Mutating a minibinder against an FMN reductase-like protein

The target, an NADPH-dependent FMN reductase-like domain-containing protein from Bacteroidota, offers the edge of a beta sheet beside a helix. A binder here must pair with the polar backbone of the edge strand while fitting its side chains to the mixed nonpolar and charged surface around it.

Target sequence: METKSLVILGSNRKNSLTESITRKALANIDFDVIDLLDHTIVHYNYDGNYPDADEFDNIIKRILPYDQIIFATPVYWYSMSGVMKVFFDRLTDLITIKKELGRSLKGKNASMIAVGADPQIPDGFEVPFKHTAAYLGIHYQGCTYYATK

Starting design, a 92-residue minibinder: DKISITKDKDGNITVKINVLVDDDILPDVIVPTSPDKETVKLVLNLNGFVPTHKFTGGYKVTSYRTVIKQVGDKYKVDLKIRLKKLKKKKKQ

Here is the predicted structure of the unmutated complex.
Amino acid sequence: METKSLVILGSNRKNSLTESITRKALANIDFDVIDLLDHTIVHYNYDGNYPDADEFDNIIKRILPYDQIIFATPVYWYSMSGVMKVFFDRLTDLITIKKELGRSLKGKNASMIAVGADPQIPDGFEVPFKHTAAYLGIHYQGCTYYATK
Amino acid sequence: DKISITKDKDGNITVKINVLVDDDILPDVIVPTSPDKETVKLVLNLNGFVPTHKFTGGYKVTSYRTVIKQVGDKYKVDLKIRLKKLKKKKKQ
């Protein structure tokens, strides 16, 4: 059975080191990329009303055909990038106003690629990803950390 | 270069790999997959060092962590993989 992976890239600029490392690390597998910088995703709000230009729901729908999701982010202040965090905050919609769409993520696998300057990944870096994935019924598999120094 | 495979009393497996690979080839990360619900194949491709090991009898990858750091003209790869033994079905 052929498995295709989807990378959700949360770097803070085009042609980032995170992007280049991610593409090189995955060169031997079949994958597609959604670069969050290419999309308008506004901050989560309690009203659930978003501009027509908001793309969050469409991005989730693009995830549905894939069994394997890879979150690629630099390590900023011991955590995921701000761009990735905005995306993660919006996942709240999937357990509130878009529950059917959220339930369609159940059973998928998720892993991470992280790029940082420290020799080791920060303690607790993976905890938000692991818990978020579990809440959505997604199996969190682990993280590959590339230490640049 | 070191590969360690250990099994606990519940049948769960930990694989640890500590290797150096050439720095002109970024080590490949092979995401473990299961071709079916009862079998997990774990195939590691660490450029210039290709340990392949199959775990039969129903295992699920529960976690992995890999740290890759450039050291001189090489990459140091530290990989830890955890596999949980699944309940077996009768073989027909």

At the start, binder Y64, T66 and I68 extend the sheet through backbone hydrogen bonds to target Q141, C143, Y145 and A147, while binder L26 rests against the helix. All structures and binding changes here come from a computer model's assessment of each variant's interface, and none is measured. Mutations always refer to the binder.

The first variant, I81S, is predicted to diminish binding sharply. Binder I81 lies in a strand and makes no lasting target contact, yet with serine the complex has no reliable pose. The isoleucine may support the binder's own fold, which a small polar residue would do poorly.

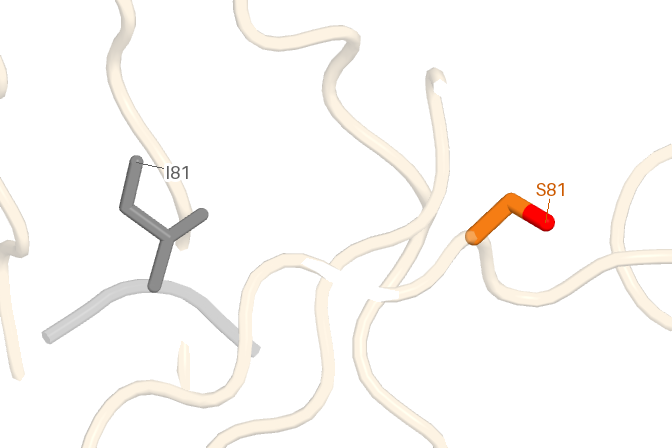
I81S overlaid on the earlier pose, with the old side chain gray and the new one orange; target residues, blue in close-ups, are too distant to appear. Here and below, any dashes link polar atoms that lie close in one sampled model; the description keeps to bonds found in a majority of the models.

Combining L26Q, V29N and K69W leaves predicted binding about the same. Binder position 26 gives up its packing against target I21, K24, A25 and Y146, position 29 leaves target T144, and tryptophan meets target A147 as the lysine did. The binder shifts and brings its Y75 against target Y146, which may offset the losses. The starting design is kept.

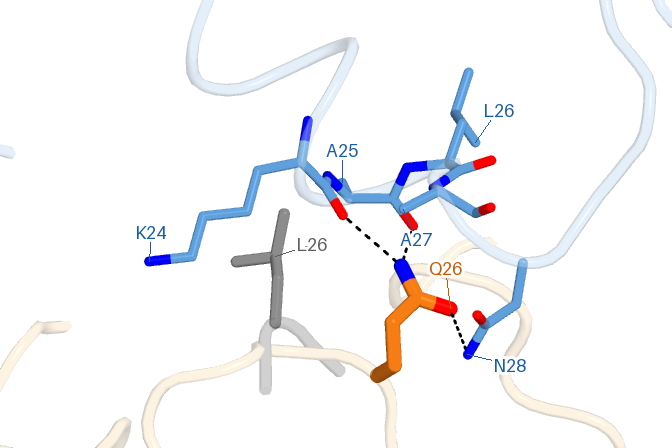
L26Q near target K24, A25 and N28, with the old binder overlaid on the new pose.

Y64K is predicted to diminish binding greatly. Besides pairing its backbone with the edge strand, the binder's tyrosine hydrogen bonds to target S111 and lies over Q141, G142 and C143. With lysine, the binder cannot be placed with confidence, perhaps because a positive charge is hard to accommodate so close to the paired strands.

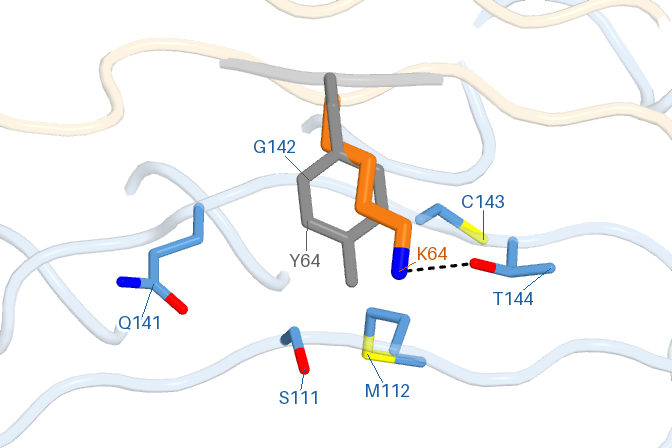
Y64K beside target S111 and the strand from Q141 to T144.

P32L is predicted to boost binding strongly. Proline, in the binder strand that follows the L26 loop, only grazes target Q141, whereas leucine nestles among target T3, I29 and Q68. Nearby, binder D28 gains contact with target A25, and binder I30 with target L26 and I29. Leucine offers more nonpolar reach and restores a backbone NH, and either could help seat this strand. This becomes the best design so far.

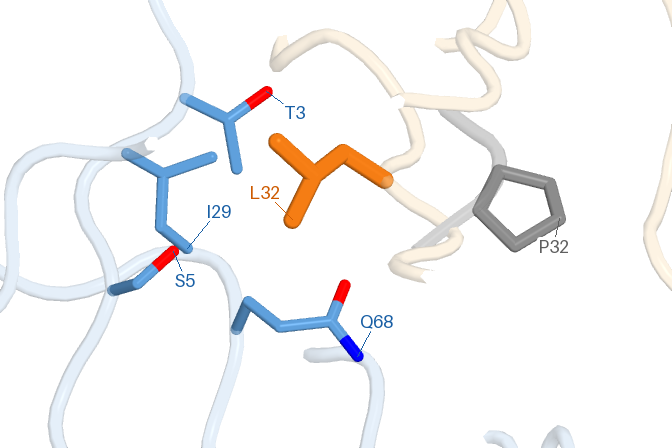
P32L with target T3, S5, I29 and Q68.

Added to that design, I30V, R65L and Q70K are predicted to diminish binding. Valine keeps the contacts with target L26 and I29, and binder position 70 still only brushes target A147. Leucine at 65 lies against target I121 and C143 but forfeits the arginine's salt bridge to E126. That loss is the most visible change, though the three effects cannot be separated.

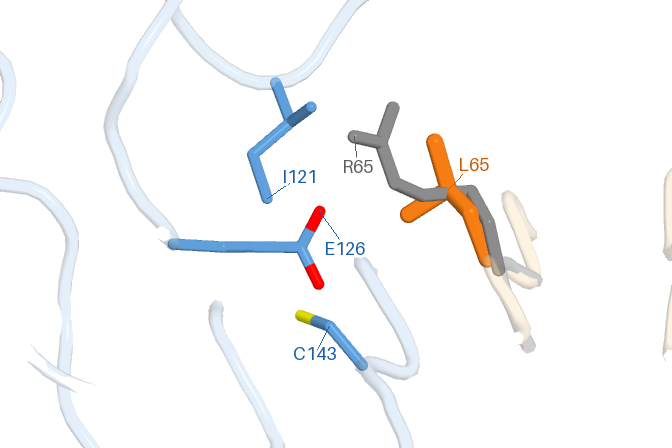
R65L with target I121, E126 and C143.

A large drop in binding is predicted for K37G. The binder's loop lysine hydrogen bonds to the backbone of target G107, and glycine holds no lasting contact. The pose shifts: binder K69 and Y75 find target K149 and K24, respectively, but binder L26 leaves target I21, K24 and Y146. The lysine may be a tether that keeps the binder aligned.

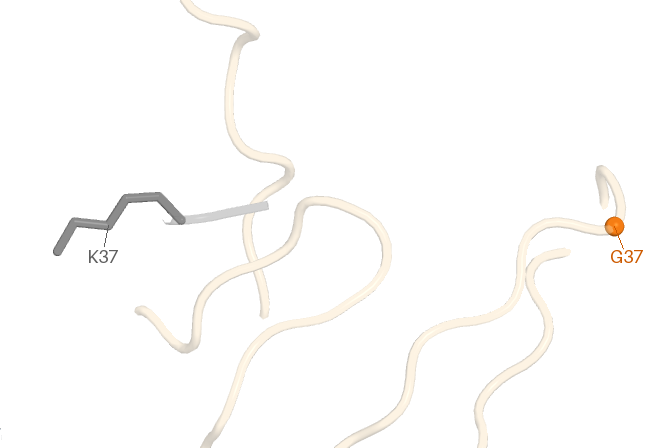
K37G with the old binder overlaid on the new pose and no target residue near enough to draw.

Together, I30V, I68N and K69F are predicted to diminish binding severely, and no dependable pose emerges. Before mutation, binder I68 pairs with target Y145 and A147 and leans on Y146, while binder K69 lies against target P119 and A147. Asparagine is a poor substitute for a nonpolar, strand-favoring isoleucine, but the other mutations could also be responsible.

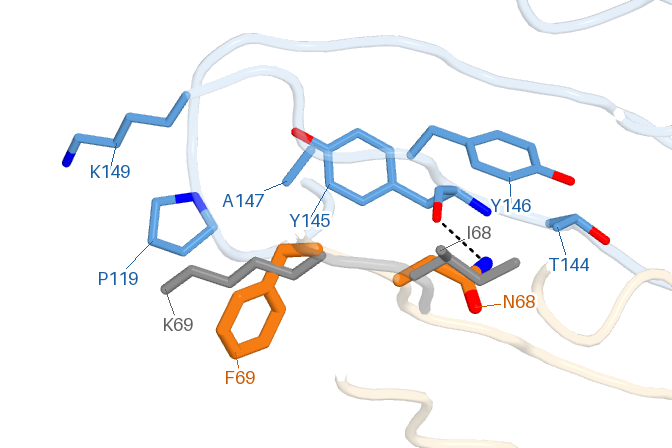
I68N and K69F near target P119, Y145, Y146 and A147.

The variant carrying D28S, N45R and Y64Q is predicted to boost binding. Serine stays against target A25 and adds a hydrogen bond to its backbone. Where binder N45 hardly reached target N28, the longer arginine hydrogen bonds to it and to the backbone of target K24. Both new side chains are donors, which plausibly suits the exposed carbonyls at the end of a helix.

Glutamine at 64 loses the bond to target S111 but keeps the strand pairing and adds hydrogen bonds to target T144 and the C143 backbone, so a ring is not essential here. Binder R65 also slips off target I121. No single mutation can take the credit, and all three join P32L in the best design so far.

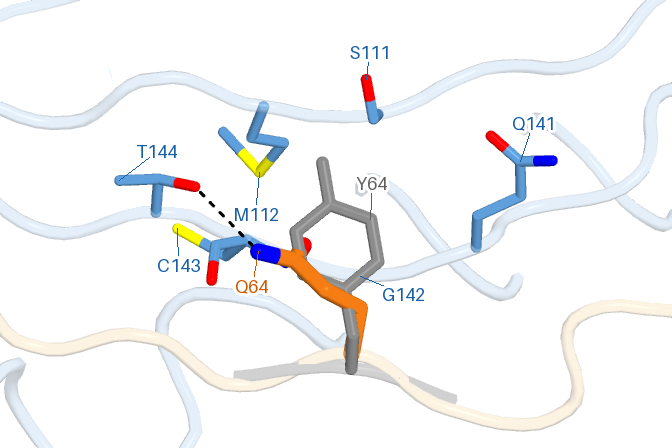
Y64Q with target S111, G142, C143 and T144.

On this new background, Q70K is predicted to diminish binding sharply. The glutamine only skims target A147 and K149, and lysine still skims A147, so local contacts explain little. The losses lie far away, where binder L32 and T33 leave target T3 and binder P35 leaves target M1. Q70K may therefore also have contributed to the earlier decline alongside I30V and R65L.

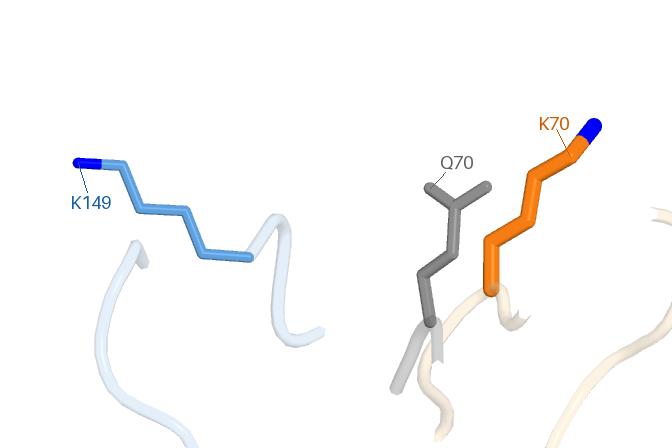
Q70K near target K149.

With S28Y, predicted binding falls steeply. The serine's packing and hydrogen bond at target A25 disappear, tyrosine finds no stable partner, and the binder adopts a different pose. Since aspartate and serine both fit here, the ring is probably too bulky for the space at the helix end.

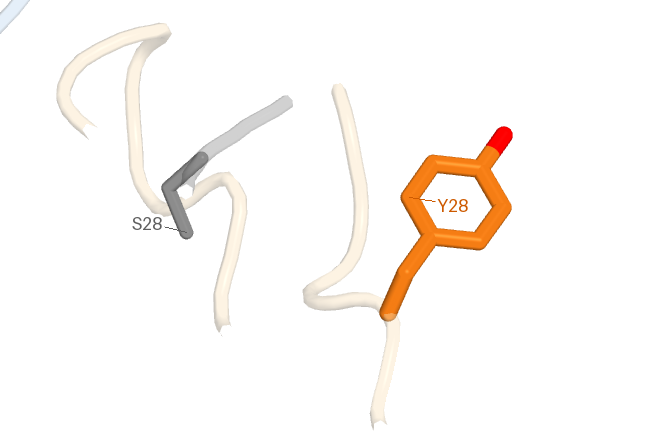
S28Y with the old binder overlaid on the new pose and no target residue within drawing range.

I30N makes little difference to predicted binding. Isoleucine contacts target L26 and I29, while asparagine keeps only I29 and adds a hydrogen bond to the backbone of target A25. The polar bond appears to compensate for the lost packing, and the mutation is not carried forward.

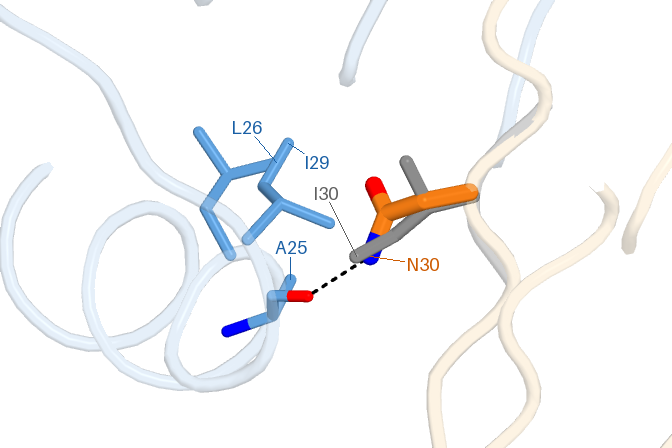
I30N with target A25, L26 and I29.

When I30N comes with T62E and R65Q, predicted binding again holds level. Asparagine makes the same exchange, and binder position 62 has no lasting contact as either residue. Binder R65 by now only grazes target E126 and C143, so glutamine, still grazing C143, seems to give up little. The best design so far is unchanged.

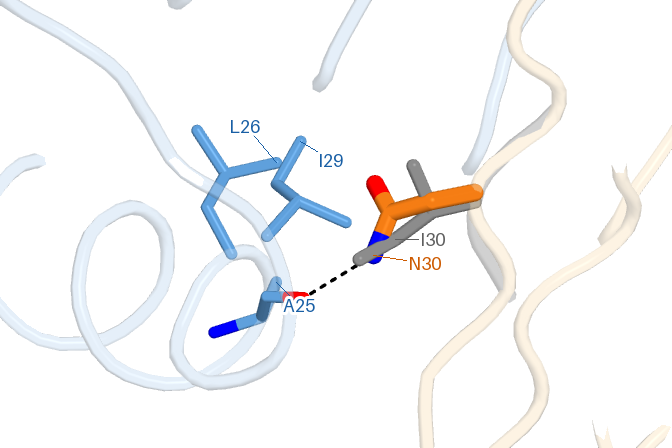
I30N in the triple variant, beside target A25, L26 and I29.

L26D, I30Y and V31Q are predicted to diminish binding heavily, leaving no trustworthy pose. Aspartate puts a charge where the binder's leucine covered target I21, K24 and Y146, and tyrosine may crowd target L26 and I29. Binder V31 had only marginal contacts. The cause is unresolved, particularly as an earlier variant tolerated neutral glutamine at 26.

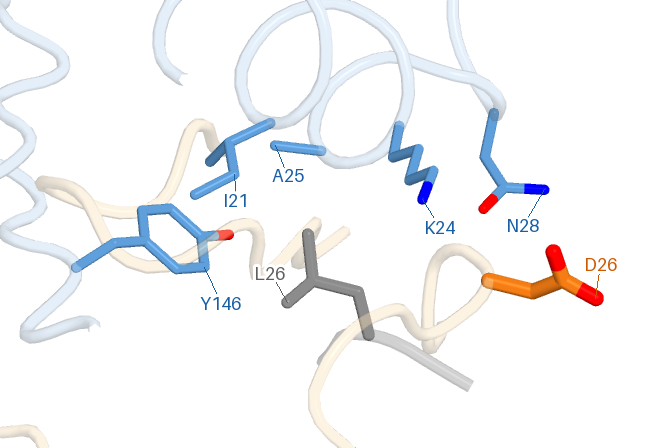
L26D overlaid on the earlier pose, among target I21, K24, A25, N28 and Y146.

K37G, repeated on the current background, is again predicted to diminish binding greatly. The bond to target G107 goes, the pose shifts, and binder L26 loses its packing while binder K69 gains target K149. The added hydrogen bonds at the helix end apparently cannot replace this tether.

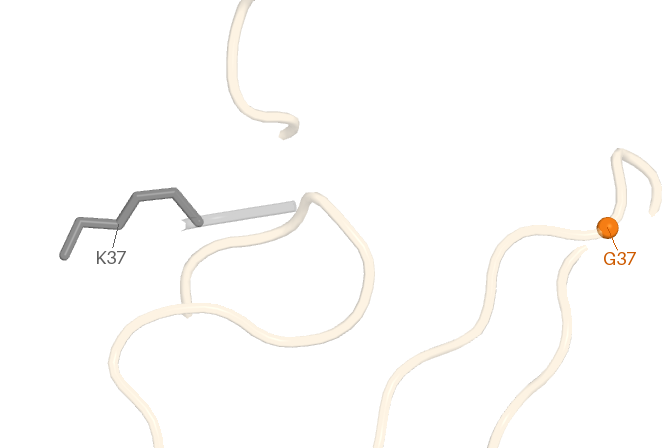
K37G on the later design, with the old binder overlaid on the new pose and no target residue close enough to show.

For K37H, K60T and S63R, the prediction is much diminished binding. Histidine does not keep the bond to target G107, and threonine loses the lysine's contact with target H139. In a different pose, the new arginine forms a salt bridge with target E126 but also sits near the like-charged K130. The result fits a need for lysine at 37 without isolating it.

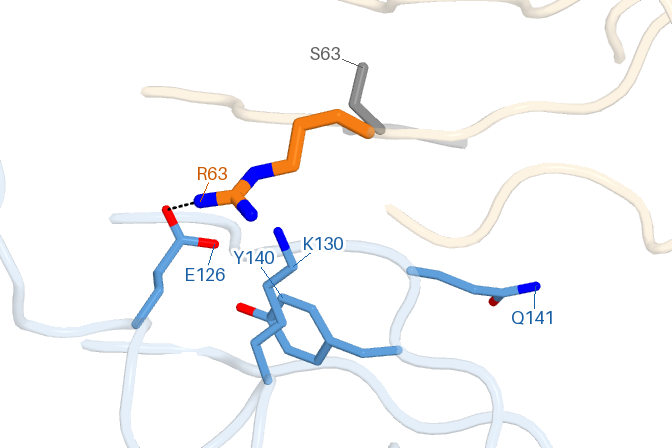
S63R with target E126, K130, Y140 and Q141.

K69F alone is predicted to diminish binding drastically. The lysine rests on target A147, and with phenylalanine the binder has no convincing placement, so the earlier loss with I68N need not be due to the asparagine. Tryptophan was tolerated here in another background with other mutations, which argues against simple bulk. The contacts do not explain the difference.

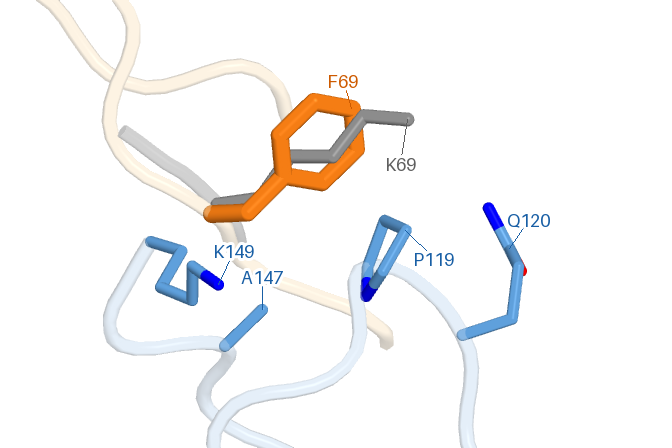
K69F near target P119, Q120, A147 and K149.

The combination of V31N, K41Y and V67W is predicted to diminish binding by a wide margin. Yet each gains contacts where there were few or none: asparagine hydrogen bonds to target Q141, tyrosine meets target M1, and tryptophan covers target Q120, I121 and Y145. These gains do not account for the result, though replacing two strand-favoring valines might strain the binder's sheet.

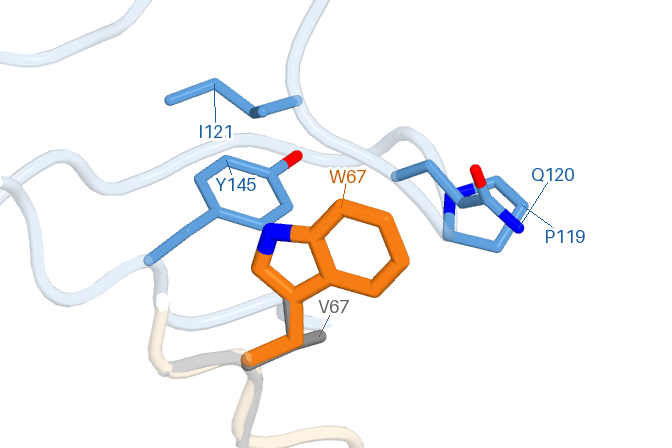
V67W with target P119, Q120, I121 and Y145.

The best design overall carries D28S, P32L, N45R and Y64Q. Its interface is modelled with confidence, and its predicted binding is far better than the starting design's.

Final sequence: DKISITKDKDGNITVKINVLVDDDILPSVIVLTSPDKETVKLVLRLNGFVPTHKFTGGYKVTSQRTVIKQVGDKYKVDLKIRLKKLKKKKKQ

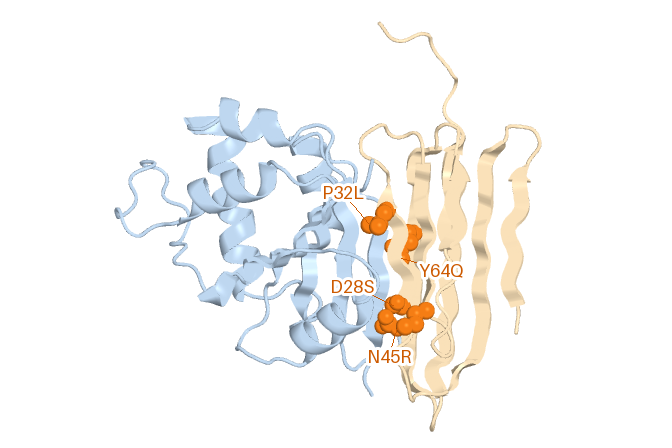
The final complex, with the target pale blue, the binder pale orange and the side chains of D28S, P32L, N45R and Y64Q as orange spheres.

The predictions favor a binder that pairs positions 64, 66 and 68 with the target's edge strand and also grips the neighboring surface. The clearest single gain is leucine at 32, against target T3, I29 and Q68. At the helix end they favor a small residue at 28 and a long donor at 45, although serine and arginine arrived only as a group with Y64Q. Position 64 accepts tyrosine or, in that group, glutamine. Leucine at 26 covers target I21 and Y146, position 30 takes isoleucine or asparagine, and lysine at 37 holds the backbone of target G107.

The same predictions disfavor lysine at binder positions 64 and 70, tyrosine at 28, glycine at 37, phenylalanine at 69 and serine at 81. They also caution against judging a mutation by its contacts alone, since added contacts can accompany weaker predicted binding and a residue with none can still matter.